# Mutating a minibinder against a KaiC-like domain

The target was a KaiC-like domain-containing protein from Halobacteriales, possibly just one domain of the full protein.

Target sequence: MQSVIDRLDGVTTLLLCGSCARTDELCGRLLAEGGAAGRTVLWVSFGQSPSECLDDTVAADADRAVLAVGTTPAGERDDDVTVEVISTPSDLAALGIKLSQFIAETDGELTVCFDSLTELLGHVAVETAYEFLHTVTRQCYLADARAHFHLDPAAHDVQTVASITSLCDARVDLDSTPPVRVRNDR

Starting binder, 66 residues: SLEELKEAVREIVESGGTEKDIIEYAETLSGPENLIVYNAAIRFDVFKLTADELADFMDEEAEFYA

A model of the two together, with the target as the first chain:
Amino acid sequence: MQSVIDRLDGVTTLLLCGSCARTDELCGRLLAEGGAAGRTVLWVSFGQSPSECLDDTVAADADRAVLAVGTTPAGERDDDVTVEVISTPSDLAALGIKLSQFIAETDGELTVCFDSLTELLGHVAVETAYEFLHTVTRQCYLADARAHFHLDPAAHDVQTVASITSLCDARVDLDSTPPVRVRNDR
Amino acid sequence: SLEELKEAVREIVESGGTEKDIIEYAETLSGPENLIVYNAAIRFDVFKLTADELADFMDEEAEFYA
Repeated sequence: MQSVIDRLDGVTTLLLCGSCARTDELCGRLLAEGGAAGRTVLWVSFGQSPSECLDDTVAADADRAVLAVGTTPAGERDDDVTVEVISTPSDLAALGIKLSQFIAETDGELTVCFDSLTELLGHVAVETAYEFLHTVTRQCYLADARAHFHLDPAAHDVQTVASITSLCDARVDLDSTPPVRVRNDR
Repeated sequence: SLEELKEAVREIVESGGTEKDIIEYAETLSGPENLIVYNAAIRFDVFKLTADELADFMDEEAEFYA
């Protein structure tokens, strides 16, 4: 695990492929990175229960925010977590505006966990998701906001995965060889 | 070769071809060449790149798969 994390030094945008326990561990390690003071973690969570982002122990030393897409988090949650809702999963304009606001308005470090592109691709065409992600990844780069985007490669054809990969600084797929690919400087 | 891929895509773009035409070309290819040309088709559709801009993108994609 540490060798994978070392390969990601200097990476702003990451495509994180798969859903196994090792992938979940890497996600948690990425959310824990950075100084304690003045950092923010933002989860963008589609249609599923966002239990990790509502868990009191995950990134507990950071300011925590959730953009809940397509559903409202149910049950009790920590008052210290900011939650905003986008009720329509295909409304990428509303989602893009909220992401832009977080990126522009966060003082200090921002880490984004986007969970998941597979869910997003269930609501919009590949070309629409591609344009949206190009905008988001560029904003992250310009603001030095680290972001990782979850994708299940088994749910998509290899061409779709490759097209999405082209938008990120790196790709991690712990079930592939090599498990880490990093792009040349942009 | 990458130069052959770029020339074929340029011919499609400069003759008024679309994303579909580039994808049809990609379907004649295998391995990294299929992916490079498929990625070019998506990017061309989304951003309406010139043939020169698309060739530059294809160079970047080829480096990633090298």

The target's site comprised helical stretches from Val126 to His134 and Val158 to Leu167, plus a strand and loop from Arg181 to Arg186. The binder faced it mainly with helices 3 and 4. Below, mutations are always in the binder, and residues numbered above 66 belong to the target.

All structures and outcomes here came from a prediction model, without experimental checks. Each design was made from, and compared with, the best one so far, called the working design.

## 1. Leu35 to Ala and Ile42 to Val

On helix 3, Leu35 rested against target Val158, Gln159 and Ala162, and Ile42 against Glu127 and Tyr130. Mutating both was expected to hurt badly, and the starting design stayed. The model could not place the variant confidently, perhaps because shortening both side chains removed too much hydrophobic packing.

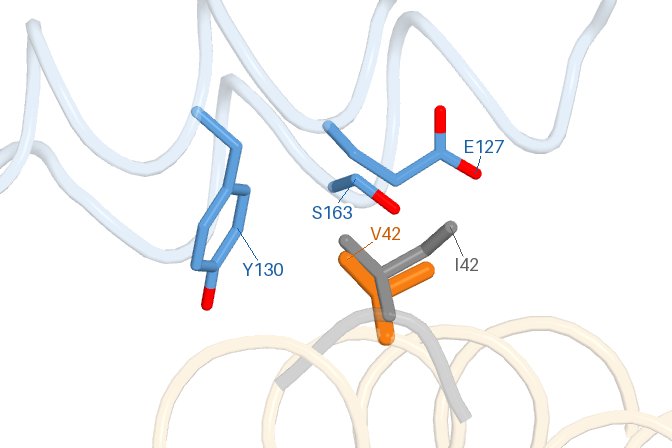
Ile42 to Val near Glu127, Tyr130 and Ser163, with the old side chain gray, the new one orange and target residues blue. Only one of the repeated predictions is pictured each time, with dashes for its possible hydrogen bonds; the text counts only contacts that most of the models share.

## 2. Glu60 to Ala and Glu63 to Arg

These helix 4 glutamates only grazed the target, Glu60 at Arg183 and Glu63 at Asn184. By the model, the variant was much less likely to bind, so it was dropped. No reliable pose emerged. Such faint contacts explained little, though making the helix more positive beside an arginine-rich stretch may have been unfavorable.

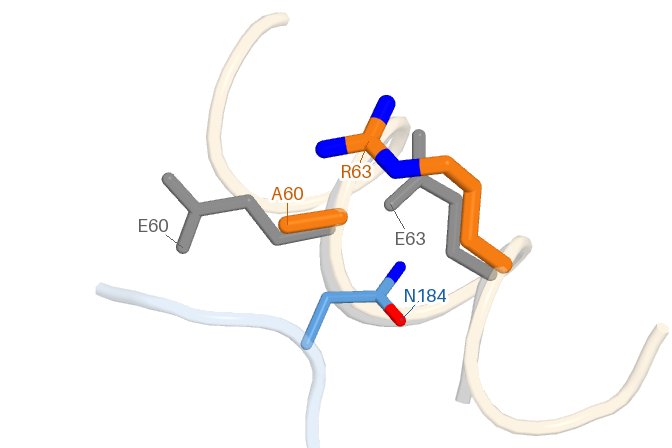
Glu63 to Arg and Glu60 to Ala, laid onto the earlier pose, with target Asn184.

## 3. Glu19 to Gln and Phe47 to Leu

Glu19, on helix 2, lay against the similarly charged target Glu127, while Phe47, on helix 3, packed against Tyr130 and His134. The pair was expected to help, and this became the working design. Gln19 hydrogen-bonded to Glu127, and Leu47 kept only the His134 contact. Trading charge repulsion for a hydrogen bond was a plausible reason, although neither mutation was tested alone.

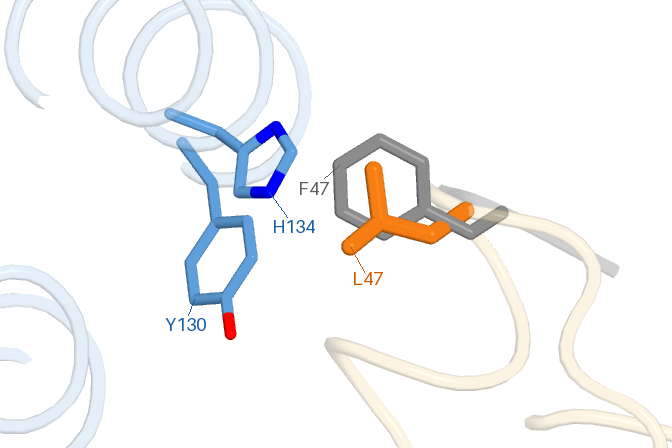
Phe47 to Leu beside target Tyr130 and His134.

## 4. Leu47 to Ala and Glu61 to Ile

Leu47 touched target His134, and Glu61, on helix 4, formed a salt bridge with Arg183. Predicted chances of binding fell sharply, and neither mutation was kept. The variant had no dependable pose. Alanine offers little packing surface and isoleucine cannot pair with a charge, so either loss could have mattered.

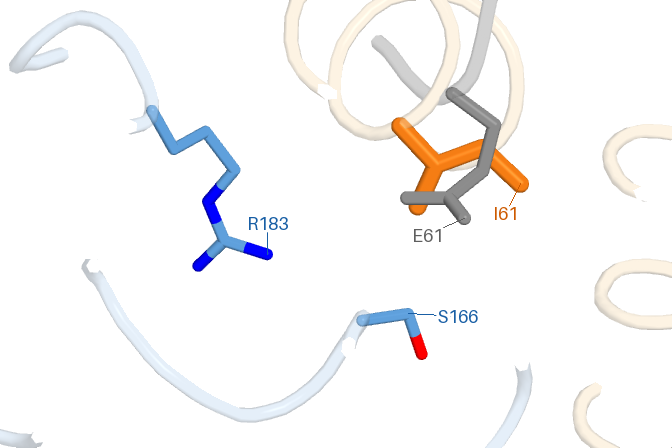
Glu61 to Ile near target Ser166 and Arg183.

## 5. Phe44 to Trp and Asp45 to Tyr

On helix 3, Phe44 had no consistent target contact, and Asp45 just brushed Glu127. The model rated this variant more likely to bind, making it the working design.

Trp44 stayed off the target, while Tyr45 packed against Glu127. Ile42 also gained contact with Val126 and Ser163, and Leu47 with Tyr130. Replacing an acid near Glu127 with a neutral ring may have seated the helix better, though Trp44 could have contributed indirectly.

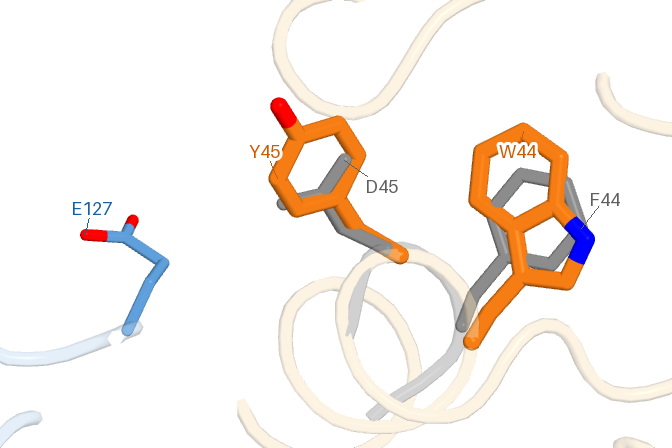
Asp45 to Tyr and Phe44 to Trp, with target Glu127.

## 6. Leu35 to His and Ile42 to Leu

Leu35 covered target Val158, Gln159 and Ala162, and Ile42 now reached Val126, Glu127, Tyr130 and Ser163. These mutations were expected to do considerable harm and were discarded. His35 lost Gln159, Leu42 lost Val126 and Ser163, and Gln19's hydrogen bond to Glu127 disappeared. Shape probably mattered, since leucine is as large as isoleucine but branches differently.

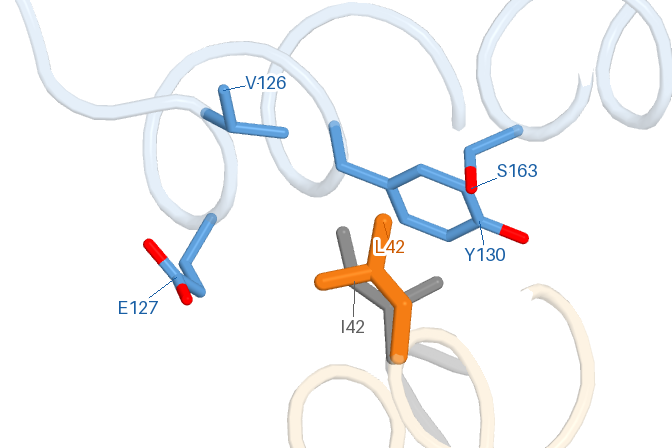
Ile42 to Leu among target Val126, Glu127, Tyr130 and Ser163.

## 7. Leu35 to Gln and Arg43 to Pro

Leu35 sat on the target's Val158 patch, while Arg43, also on helix 3, stacked against Tyr130 and hydrogen-bonded to it. Binding became far less likely in the model, and the working design stood.

Gln35 scarcely reached Val158, and Pro43 touched Tyr130 without the hydrogen bond. Binder Asn34 and Asn39 lost their hydrogen bonds to Gln159 and Ser163, respectively. Proline lacks the backbone NH that a helix needs, so distortion may have compounded the poorer packing.

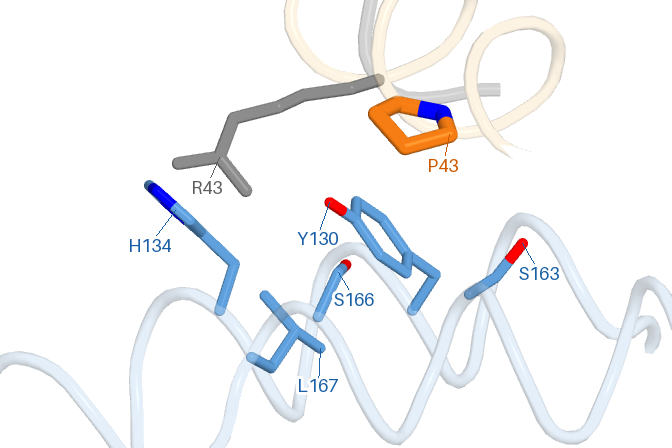
Arg43 to Pro, with target Tyr130, His134, Ser163, Ser166 and Leu167.

## 8. Gln19 to Tyr and Leu29 to Lys

Gln19 hydrogen-bonded to target Glu127, whereas Leu29, in a loop, had no lasting target contact. Together the mutations were expected to help, and both entered the working design. Tyr19 retained the hydrogen bond and added packing against Glu127, which its hydroxyl and ring could plausibly provide at once. Lys29 remained out of contact, its contribution unknown.

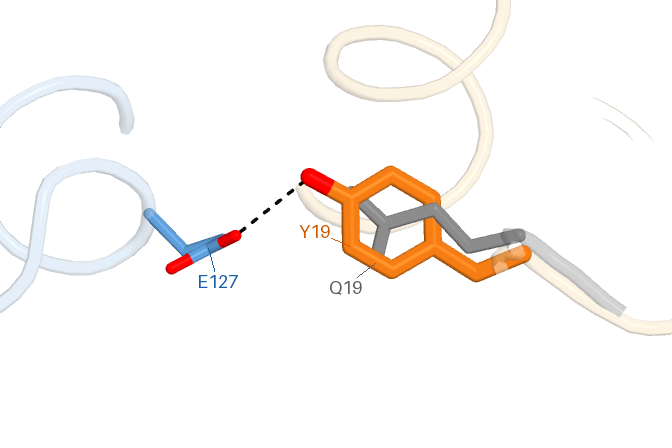
Gln19 to Tyr beside target Glu127.

## 9. Asn39 to Tyr and Glu63 to Arg

Asn39, on helix 3, touched target Ala162 and hydrogen-bonded to both the backbone and side chain of Ser163. Glu63 by now formed a salt bridge with Arg186. The model judged the variant much less likely to bind, and it was set aside. Its placement was uncertain. Tyrosine may have crowded a snug polar spot, while Arg63 would have faced a like charge.

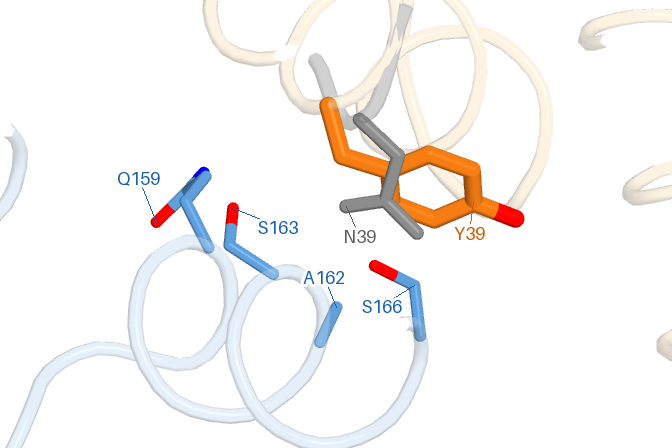
Asn39 to Tyr near target Gln159, Ala162, Ser163 and Ser166.

## 10. Asn34 to Glu and Asp52 to Glu

Asn34, on helix 3, hydrogen-bonded to target Gln159, and Asp52, on helix 4, made no regular target contact. The expected effect was about neutral, so the working design was retained. Glu34 preserved the hydrogen bond and Glu52 stayed clear of the target, which probably explained why little changed.

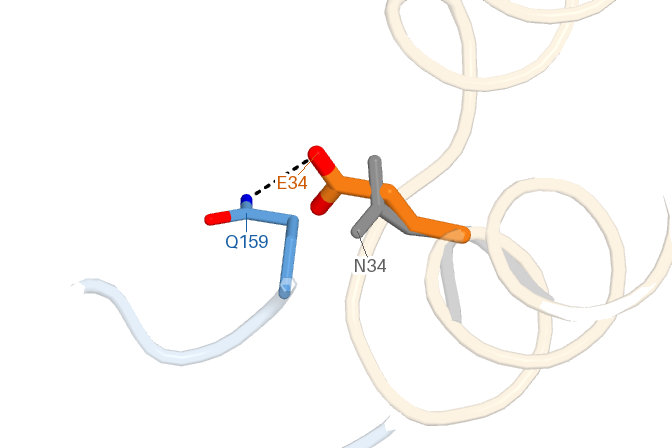
Asn34 to Glu beside target Gln159.

## 11. Leu35 to Gln and Tyr38 to Gly

Leu35 and its helix 3 neighbor Tyr38 both leaned on target Gln159, with Leu35 also covering Val158 and Ala162. This combination was expected to hurt and was not adopted.

Gln35 held only Val158 and Ala162, and Gly38 hardly touched Gln159. Asn39 gained a hydrogen bond to Gln159, but Asn34 lost its own, and Ile42 left Val126. Reduced packing and glycine's poor helix propensity were both possible causes.

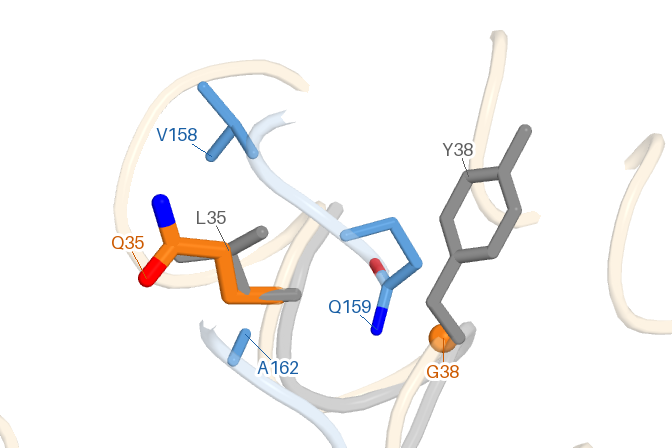
Leu35 to Gln and Tyr38 to Gly, with target Val158, Gln159 and Ala162.

## 12. Tyr19 to Phe and Val46 to Ile

Tyr19 packed against and hydrogen-bonded to target Glu127, while Val46, on helix 3, nestled among Glu127, Tyr130 and Glu131. By the model, the result was less likely to bind, and both mutations were left behind.

Ile46 kept the same partners, but Phe19 lost steady contact. Ile42 and Tyr45 came off Glu127, and Ile42 off Val126 too. The missing hydroxyl may have been responsible, or the bulkier Ile46 may have nudged the helix away.

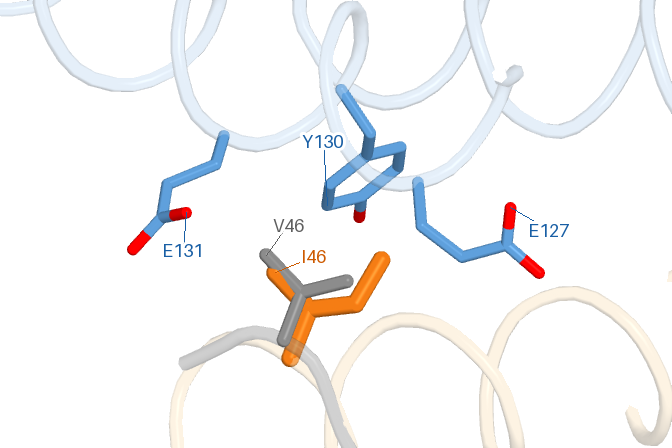
Val46 to Ile among target Glu127, Tyr130 and Glu131.

## 13. Glu63 to Asp and Phe64 to Leu

On helix 4, Glu63 paired with target Arg186. Phe64 lay across Thr165, Arg181 and Arg183, with a backbone hydrogen bond to Arg181. The model expected these mutations to hurt, so the working design remained. Asp63 had no stable contact, and Leu64 kept only the Arg183 packing. Both replacements seemed too small to span the original contacts.

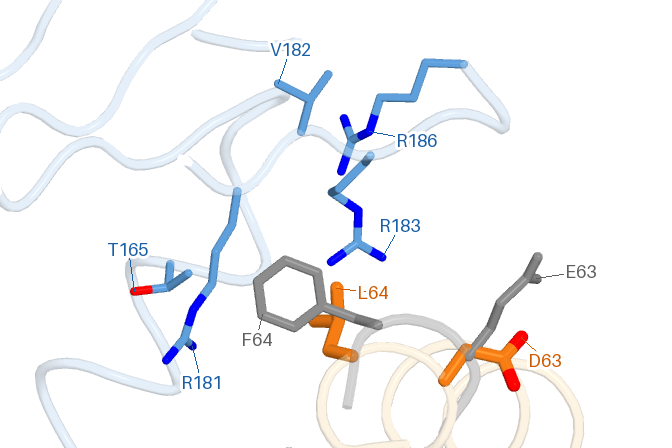
Phe64 to Leu and Glu63 to Asp, with target Thr165, Arg181, Val182, Arg183 and Arg186.

## 14. Tyr19 to Asp and Asn34 to Gln

Tyr19 and Asn34 hydrogen-bonded to target Glu127 and Gln159, respectively, with Tyr19 packing there as well. The predicted likelihood of binding dropped steeply, and the variant was rejected. The model settled on no trustworthy pose. Returning an acid to the neighborhood of Glu127 was the likelier cause, since position 34 had tolerated glutamate, which resembles glutamine in shape.

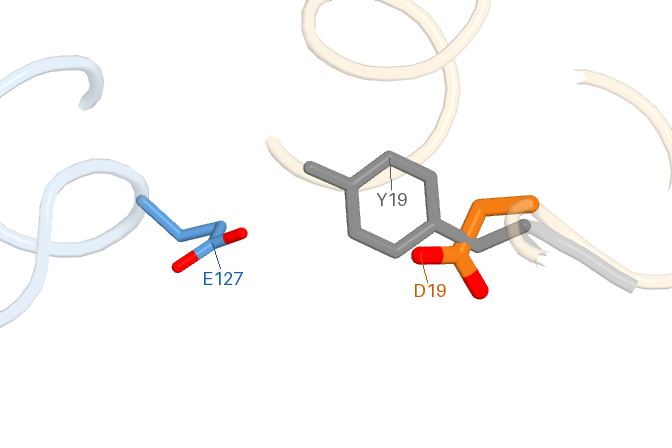
Tyr19 to Asp, laid onto the earlier pose, beside target Glu127.

## 15. Val46 to Leu and Leu47 to His

Val46 contacted target Glu127, Tyr130 and Glu131, and Leu47 contacted Tyr130 and His134. Changing them was expected to hurt greatly, and neither was carried forward.

His47 packed against and hydrogen-bonded to His134, and Arg43 gained a hydrogen bond to Ser166. However, His47 left Tyr130, Leu46 left Glu127, Ile42 left Val126 and Glu127, and Tyr19 lost its hydrogen bond. The new polar contacts apparently could not offset the loosening around Glu127.

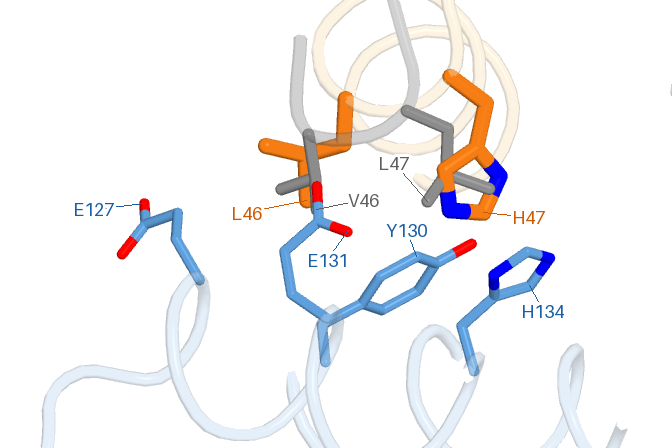
Val46 to Leu and Leu47 to His, with target Glu127, Tyr130, Glu131 and His134.

## 16. Leu35 to Lys and Glu63 to Asp

Leu35 packed against target Val158, Gln159 and Ala162, and Glu63 was salt-bridged to Arg186. This variant was far less likely to bind, by the model, and the working design held. The binder adopted a different pose, with Lys35 hydrogen-bonding to the Asn184 backbone and Asp63 lacking a steady partner. A charge on the largely nonpolar Val158 patch may have disfavored the original arrangement.

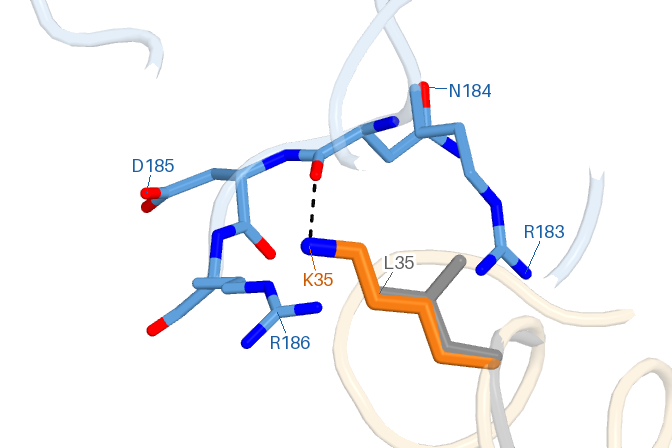
Leu35 to Lys, with the old binder laid onto the new pose, near target Arg183, Asn184, Asp185 and Arg186.

## The resulting binder

Design 8 was the best overall, carrying Glu19 to Tyr, Leu29 to Lys, Phe44 to Trp, Asp45 to Tyr and Phe47 to Leu. By the model, it was far more likely to bind than the starting design, and its interface was confidently predicted.

Final sequence: SLEELKEAVREIVESGGTYKDIIEYAETKSGPENLIVYNAAIRWYVLKLTADELADFMDEEAEFYA

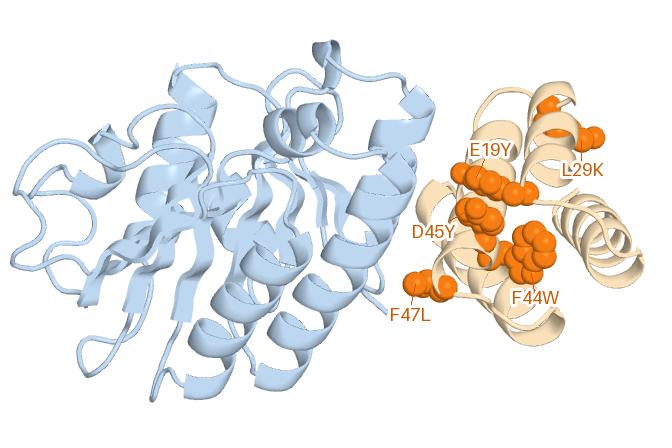
The final complex, with the target pale blue, the binder pale orange and side chains differing from the start as orange spheres.

## What this target wants from a binder

Around target Glu127, the predictions favored neutral side chains over acids: tyrosine at binder position 19 for hydrogen bonding and packing, and another at 45 for packing.

Helix 3 carried most of the interface. The favored arrangement placed hydrophobic Leu35 on Val158 and Ala162, and Ile42, Val46 and Leu47 along the Val126 to His134 helix. Tyr38 covered Gln159, compact Asn39 hydrogen-bonded to Ser163, and Arg43 engaged Tyr130. Either asparagine or glutamate at 34 could hydrogen-bond to Gln159. On helix 4, the predictions favored glutamates at 61 and 63 for Arg183 and Arg186, with a broad aromatic ring at 64.

They argued against small or polar residues at 35 and 47, reshaping 42 or 46, bulk at 39, proline or glycine within helix 3, and a shorter or positive side chain at 63. Because mutations always came in pairs, each single-position preference remained an inference.